A nanobody against the MntA antitoxin: reading an interface one variant at a time

The target is the MntA family adenylyltransferase antitoxin of a type VII toxin-antitoxin system, from unclassified Pseudoalteromonas; an antitoxin of this kind neutralizes a partner toxin. The sequence used here may be one domain of the protein. Every structure and every outcome below comes from computation, a model's opinion of the interface rather than a laboratory measurement.

Target sequence: MIEKEKIIVQCLREKIPTLTLVYLFGSRADGSNTTKSDYDVAILTSQPLDNYQRFTIAQELAIRLDCDVDLVDLRQASTVLKMQVASTGRLLFGEKIEDDTFSAAAYSMYAHLQEQRRDVVDAYIQGVKDE

The binder is a nanobody, a single antibody domain that reaches its target mainly through three loops, CDR1 to CDR3. Residues are numbered sequentially along each chain.

Starting nanobody: QVKLEESGGGSVQAGGSLRLSCAASGHTLSNSIMGWFRQVPGKEREGVARIRTRDGNTWYADSVRDRFTISQDNAKNTVYLQMNSLKLEDTAIYYCTLFVGPKSRGQEGGFVWGQGTQVTVSS

The site is mostly helical. Its middle is a largely apolar and aromatic surface that includes the target's Met83, Ser87, Tyr107, Tyr110 and Ala111. Acidic residues flank it, among them Asp99, Asp100 and Glu115, and the loop residue Gly89 lies at an edge. In the starting model, the binder's Phe99 and Phe111 cover the aromatic part, while its Arg52 and Arg45 pair with Asp99 and Glu115. Each variant below carries two substitutions and is compared with the template, the best design so far.

The first variant puts methionine in place of Ile33 in CDR1 and asparagine in place of Arg54 in CDR2. Ile33 packs against the target's Ser87 and Tyr107, and the Arg54 side chain hydrogen-bonds to the backbone of Thr88 and Gly89. The pair is predicted to boost binding, and becomes the template. Met33 keeps both contacts and adds Met83 and Ala86, while Asn54 keeps only the bond to Gly89. The wider apolar contact of methionine is a plausible reason, though the two changes are not separated.

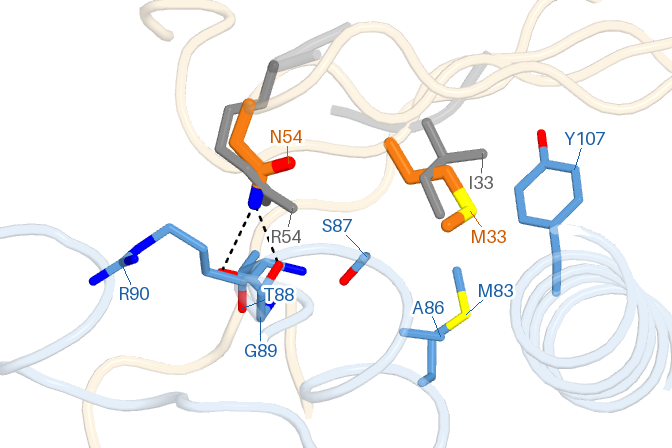
Close-up of methionine in place of Ile33 and asparagine in place of Arg54, with old side chains in gray, new ones in orange and target residues, including Met83, Ser87, Gly89 and Tyr107, in blue. Dashes in these pictures mark polar contacts in a single prediction; only those that persist from model to model count as bonds in the text.

Next come glycine in place of Ser32 in CDR1 and glutamine in place of Asn57 in CDR2. Ser32 only grazes the target's Ser87, and Asn57 sits lightly against Lys96, Asp99 and Asp100. This variant is less likely to bind, by the model, so the template stands. Yet Gln57 gains hydrogen bonds to Asp99 and Asp100, and Gly32 still grazes Ser87. The contacts do not explain the loss.

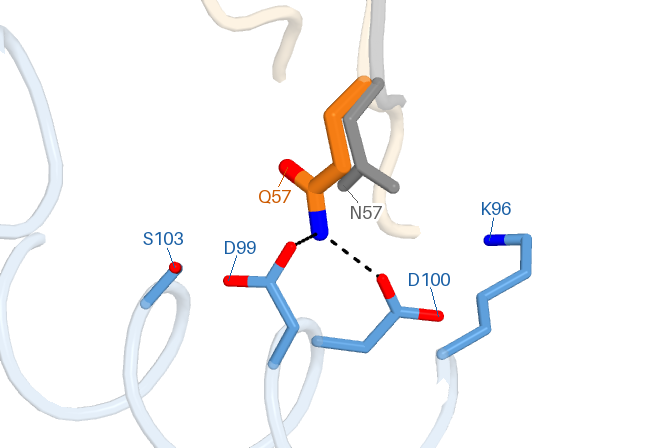
Close-up of glutamine in place of Asn57, near the target's Lys96, Asp99, Asp100 and Ser103.

Another variant changes CDR3 twice, with aspartate in place of Gly101 and tyrosine in place of Phe111. Gly101 lies close to the target's Thr88 with little real contact; Phe111 packs against Tyr107, Tyr110, Ala111 and Gln114. In silico it underperforms the template by a wide margin and is dropped. The model finds no reliable placement for either new residue, so there are no contacts to interpret, and the blame cannot be divided.

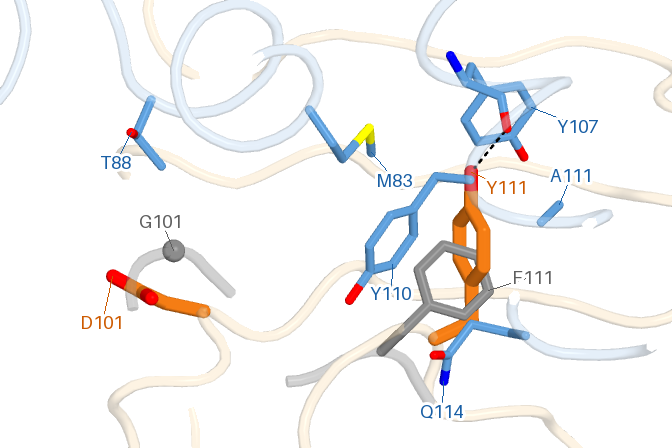
Close-up of tyrosine in place of Phe111 and aspartate in place of Gly101, with the target's Thr88, Tyr107, Tyr110 and Gln114 among the residues drawn.

Leucine in place of Met33 is then paired with methionine in place of Phe111. Met33 touches the target's Met83, Ala86, Ser87 and Tyr107, and Phe111 covers its usual aromatic patch. The pair is predicted to diminish binding, and the template is kept. Leu33 loses Ala86. Met111 still packs against Tyr107, Tyr110 and Ala111, its backbone now hydrogen-bonds to Gln114, and the binder's Trp113 bonds to Gln114 as well. Leucine's shorter reach may be what costs, but the pairing leaves that open.

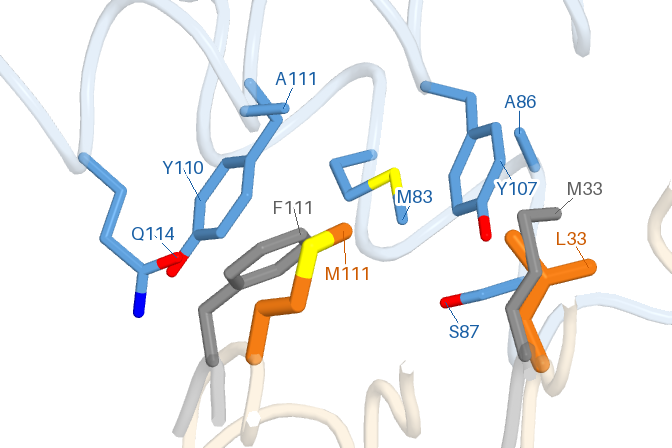
Close-up of methionine in place of Phe111 and leucine in place of Met33, facing the target's Met83, Ala86, Tyr107 and Tyr110.

The same leucine in place of Met33 is also tried with arginine in place of Asn54, whose side chain holds the backbone of the target's Gly89. By the model this variant is far less likely to bind, and it is set aside. Neither residue receives a trustworthy position, so the cause stays unclear.

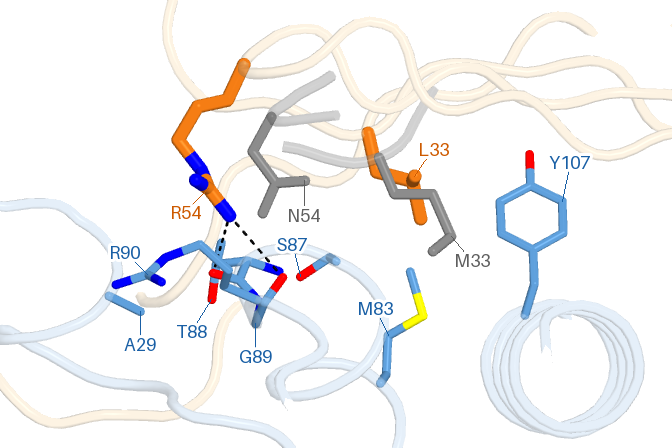
Close-up of leucine in place of Met33 and arginine in place of Asn54, with the target's Met83, Thr88, Gly89 and Arg90 among the residues drawn.

Lysine in place of Asn54 comes with aspartate in place of Thr97, a CDR3 residue that hydrogen-bonds to the target's Tyr107. Predicted binding drops sharply, and the template remains. Lys54 bonds to the backbone of Thr88 instead of Gly89, while Asp97 keeps the bond to Tyr107 and packs against it. Since contacts persist at both positions, their number is not the problem; the added charges may be.

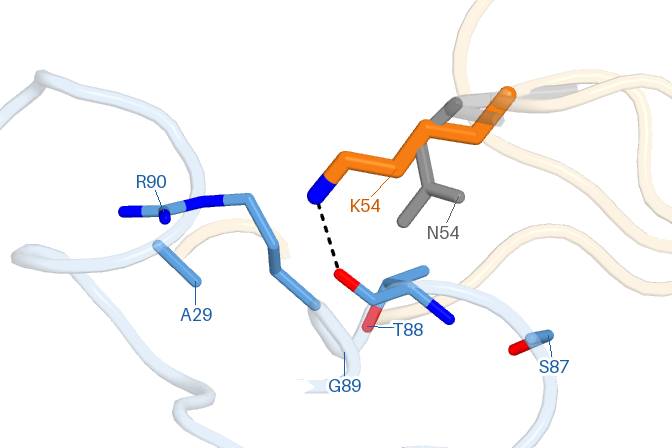
Close-up of lysine in place of Asn54, near the target's Ala29, Thr88, Gly89 and Arg90.

Arginine in place of Asn57 joins tyrosine in place of Phe111. Asn57 lies lightly against Lys96, Asp99 and Asp100 of the target, and Phe111 packs on Tyr107, Tyr110, Ala111 and Gln114. The template outperforms this variant heavily in silico and is retained. An arginine near two aspartates looks sensible on charge alone, but the model gives neither new side chain a dependable position, so that idea goes untested.

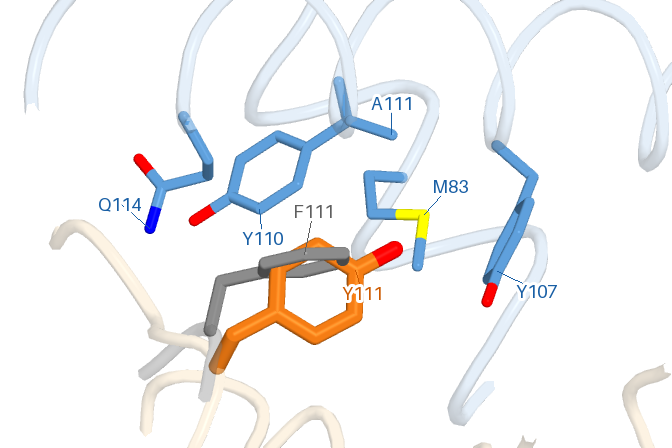
Close-up of tyrosine in place of Phe111, with the target's Met83, Tyr107, Tyr110, Ala111 and Gln114.

Arginine in place of Asn54 appears again, now with methionine in place of Phe111. The residues replaced hold the Gly89 backbone and the aromatic patch, respectively. The variant is predicted to bind less well, so nothing is carried forward. Arg54 bonds to the backbone of the target's Ala29 and Thr88 but comes near Arg90, and repulsion between the two positive charges is a likely cost. Met111 keeps Tyr107, Tyr110 and Ala111 and has its backbone bond to Gln114.

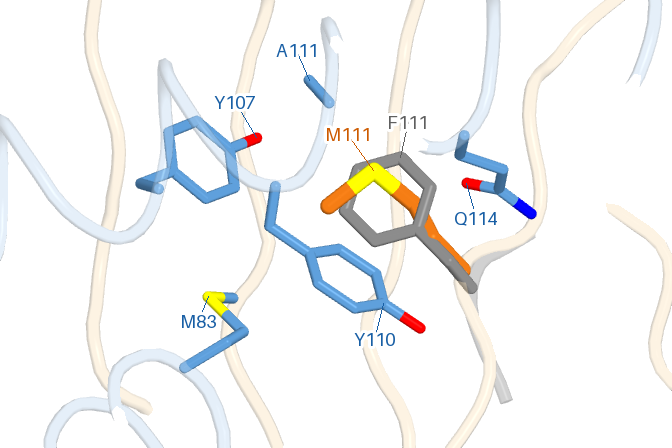
Close-up of methionine in place of Phe111, beside the target's Tyr107, Tyr110, Ala111 and Gln114.

Isoleucine in place of Gly35 in CDR1 is combined with glycine in place of Arg52 in CDR2. The Gly35 backbone hydrogen-bonds to the target's Tyr107. Arg52 does much more: it forms a salt bridge with Asp99, bonds to Ser103 and to the backbone of Ala86, and packs against Ser87. The model judges this variant far less likely to bind, and the template holds. No reliable placement emerges for either residue. Glycine has no side chain to replace the lost charge, which probably contributes.

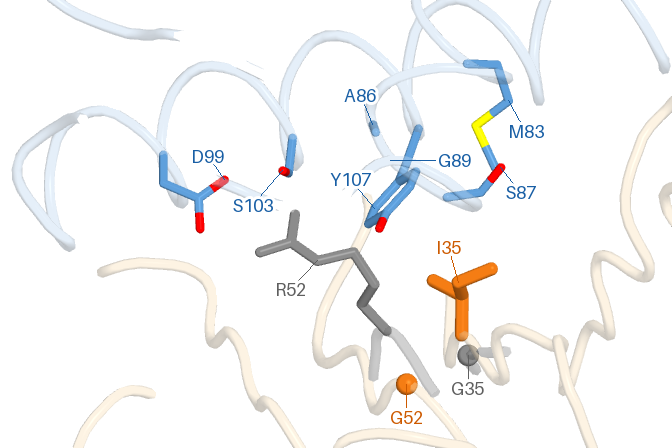
Close-up of glycine in place of Arg52 and isoleucine in place of Gly35, with the target's Ala86, Asp99, Ser103 and Tyr107 among the residues drawn.

A milder change at the same arginine, asparagine in place of Arg52, is tried with methionine in place of Phe111. The outcome is again a large predicted loss, and the template is unchanged. Asn52 bonds to the backbone of the target's Ala86 and Ser87, but being neutral it cannot form the salt bridge with Asp99, a likely part of the cost. Asn54 also loses its bond to Gly89, and Met111 no longer packs against Ala111.

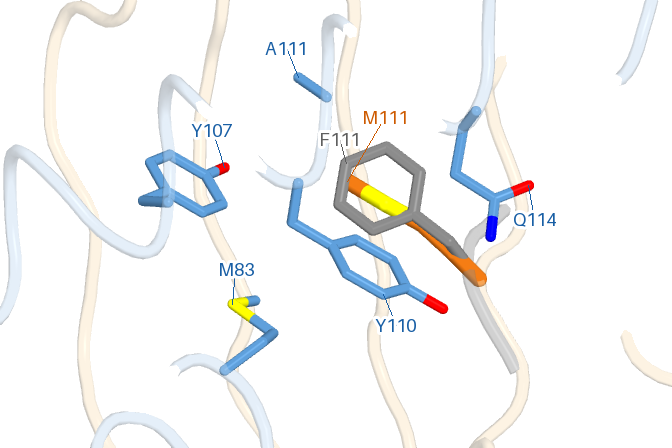
Close-up of methionine in place of Phe111, drawn with the target's Met83, Tyr107, Tyr110, Ala111 and Gln114.

Threonine in place of Ser32, which merely grazes the target's Ser87, accompanies serine in place of Phe111, which packs on the aromatic patch. This variant underperforms in silico, and the template stays. Thr32 touches Ser87 as lightly as before, whereas Ser111 is left with marginal contact to Tyr110 and Gln114. A small polar side chain probably covers this surface too thinly.

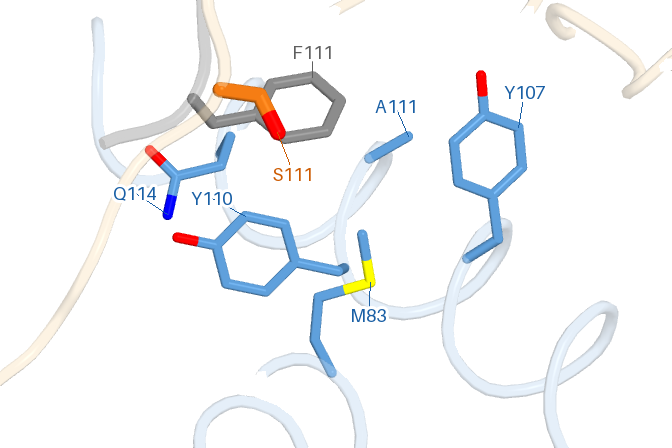
Close-up of serine in place of Phe111, near the target's Tyr107, Tyr110, Ala111 and Gln114.

In CDR3, alanine in place of Pro102 is paired with methionine in place of Phe111. Pro102 packs against the target's Gln84, and Phe111 sits on its aromatic patch. The variant is more likely to bind, by the model, and becomes the new template with both substitutions. The Ala102 backbone now hydrogen-bonds to Gln84. Met111 packs against Tyr107, Tyr110 and Ala111 with a backbone bond to Gln114, and Trp113 bonds to Gln114 too. The Gln84 bond may be what helps, since Met111 made much the same contacts in weaker variants, but neither change is tested alone.

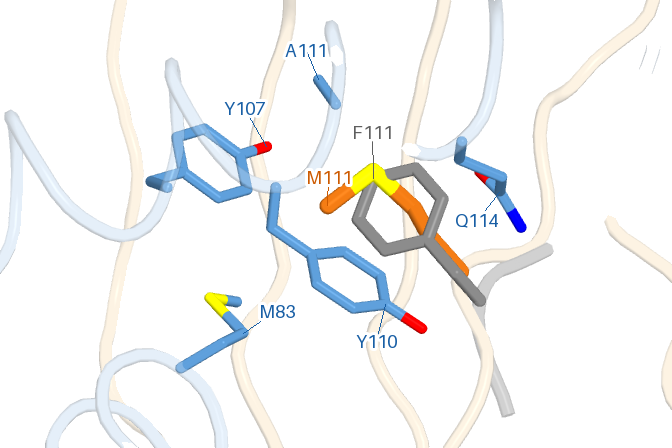
Close-up of methionine in place of Phe111, against the target's Met83, Tyr107, Tyr110, Ala111 and Gln114.

On this template, leucine in place of Met33 returns, with leucine in place of Ser104 in CDR3. Met33 packs on Met83, Ala86, Ser87 and Tyr107 of the target; Ser104 has no steady contact. Predicted binding falls a long way, and the template survives. Leu33 keeps only Ser87 and Tyr107, and Leu104 gains nothing. The Ala102 bond to Gln84 disappears, as do the binder's Arg105 contacts with Phe25 and Asp70. These losses fit the result, though they cannot be assigned to one substitution.

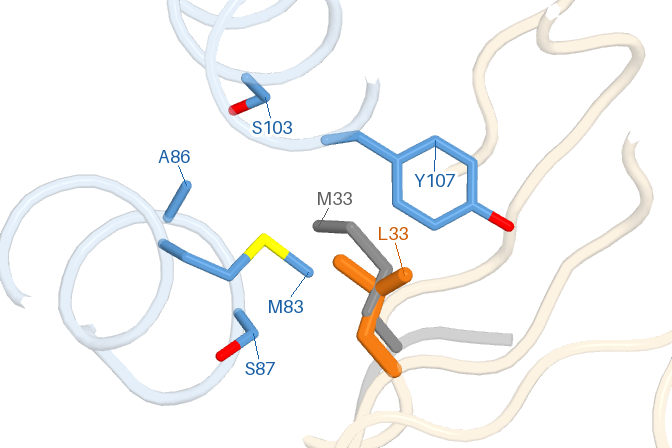
Close-up of leucine in place of Met33, with the target's Met83, Ala86, Ser87, Ser103 and Tyr107.

Further along CDR3, proline replaces Gly109 and tyrosine replaces Gly110. The Gly109 backbone hydrogen-bonds to the target's Tyr110, which the binder's Gly110 only grazes. This pair is predicted to boost binding, and both changes enter the template. Pro109 packs against the target's Val80, while the new binder tyrosine makes only light contact with the target's Tyr110. The gain comes despite losing the Gly109 backbone bond, Arg105's contacts with Phe25 and Asp70, and Glu108's packing on Val80. Apolar contact between proline and valine is a reasonable partial explanation.

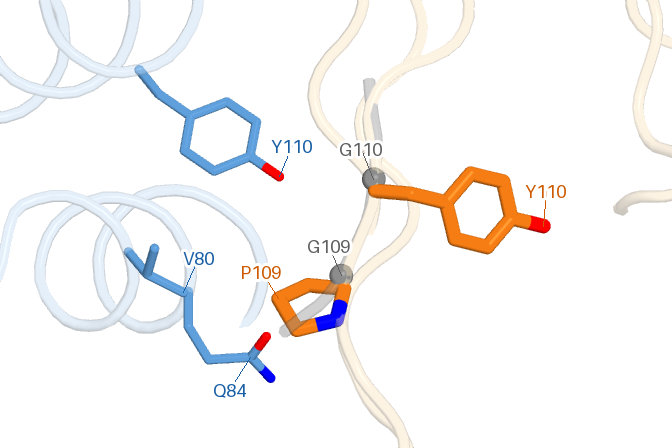
Close-up of proline in place of Gly109 and tyrosine in place of Gly110, near the target's Val80, Gln84 and Tyr110.

Arginine in place of Asn54 is tried once more, with phenylalanine in place of Gly101. Asn54 holds the backbone of the target's Gly89, and Gly101 lies loosely near Gln84 and Thr88. The variant does far worse than the template in silico, and is not adopted. Arg54 keeps the Gly89 bond but packs against Arg90, putting like charges together. Phe101 packs on Thr88, yet the Ala102 bond to Gln84 is lost. Either change could be responsible.

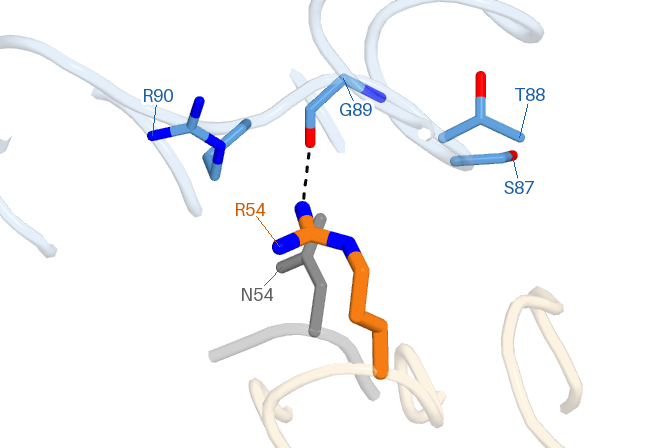
Close-up of arginine in place of Asn54, beside the target's Ser87, Thr88, Gly89 and Arg90.

Isoleucine in place of Met34 in CDR1 is combined with glutamate in place of Phe99 in CDR3. Met34 barely meets the target's Tyr107; Phe99 packs against Met83, Gln84, Ser87 and Tyr110. The model predicts much weaker binding, and the template is kept. Ile34 touches Tyr107 as faintly as before. Glu99 retains Met83 and hydrogen-bonds to Ser87, but loses Gln84 and Tyr110. A charged side chain is likely a poor substitute for an aromatic one on this surface.

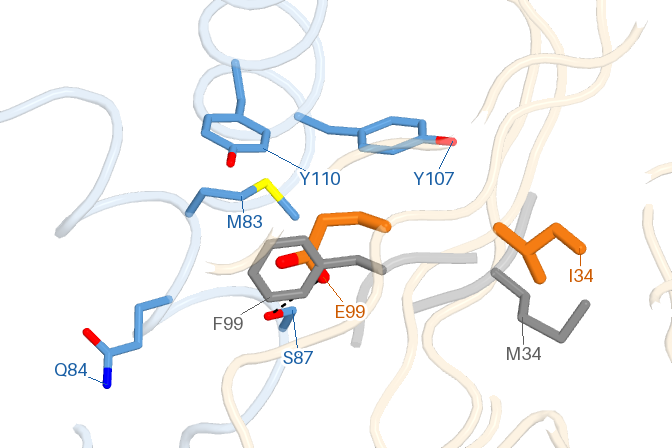
Close-up of glutamate in place of Phe99 and isoleucine in place of Met34, with the target's Met83, Gln84, Ser87, Tyr107 and Tyr110.

The overall best design is therefore the template that includes Pro109 and Tyr110. It differs from the start by Met33, Asn54, Ala102, Pro109, Tyr110 and Met111. The model ranks it far above the starting nanobody, with moderate confidence in the interface.

Final nanobody: QVKLEESGGGSVQAGGSLRLSCAASGHTLSNSMMGWFRQVPGKEREGVARIRTNDGNTWYADSVRDRFTISQDNAKNTVYLQMNSLKLEDTAIYYCTLFVGAKSRGQEPYMVWGQGTQVTVSS

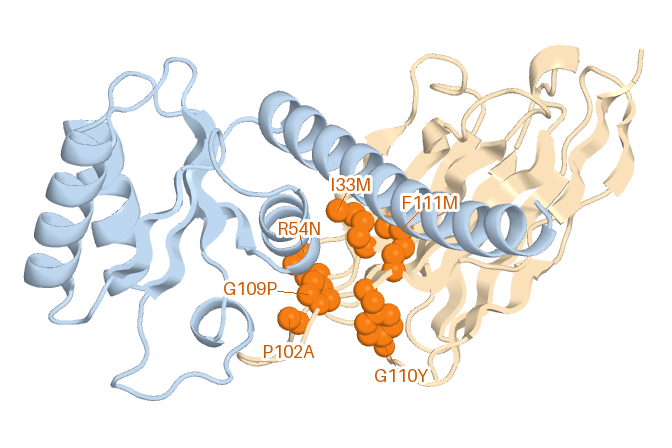
The whole final complex, with the target in pale blue, the binder in pale orange and the side chains that differ from the start as orange spheres.

What the predictions favor is a binder that covers the apolar and aromatic middle of this site and answers its acidic flank with well-placed positive charge. Position 33 favors methionine, which reaches Met83 and Ala86 as well as Ser87 and Tyr107; leucine loses out in every pairing tried. Position 99 favors phenylalanine over glutamate. Position 111 wants a sizeable apolar side chain: phenylalanine and methionine both appear in improved designs, while variants with tyrosine or serine fall behind. Arg52 looks important, because both variants that remove its charge, and with it the salt bridge to Asp99, fare far worse. Arg45 makes a similar pairing with Glu115 but is never varied. At position 54, a modest neutral asparagine on the Gly89 backbone is preferred to arginine or lysine, perhaps because Arg90 is close by. Alanine at 102 and proline at 109 are favored through their contacts with Gln84 and Val80. Gly35, Thr97 and Gly101 are best left alone on present evidence. Since every variant changes two residues at once, these preferences are working hypotheses, and the next useful step is to test the substitutions singly.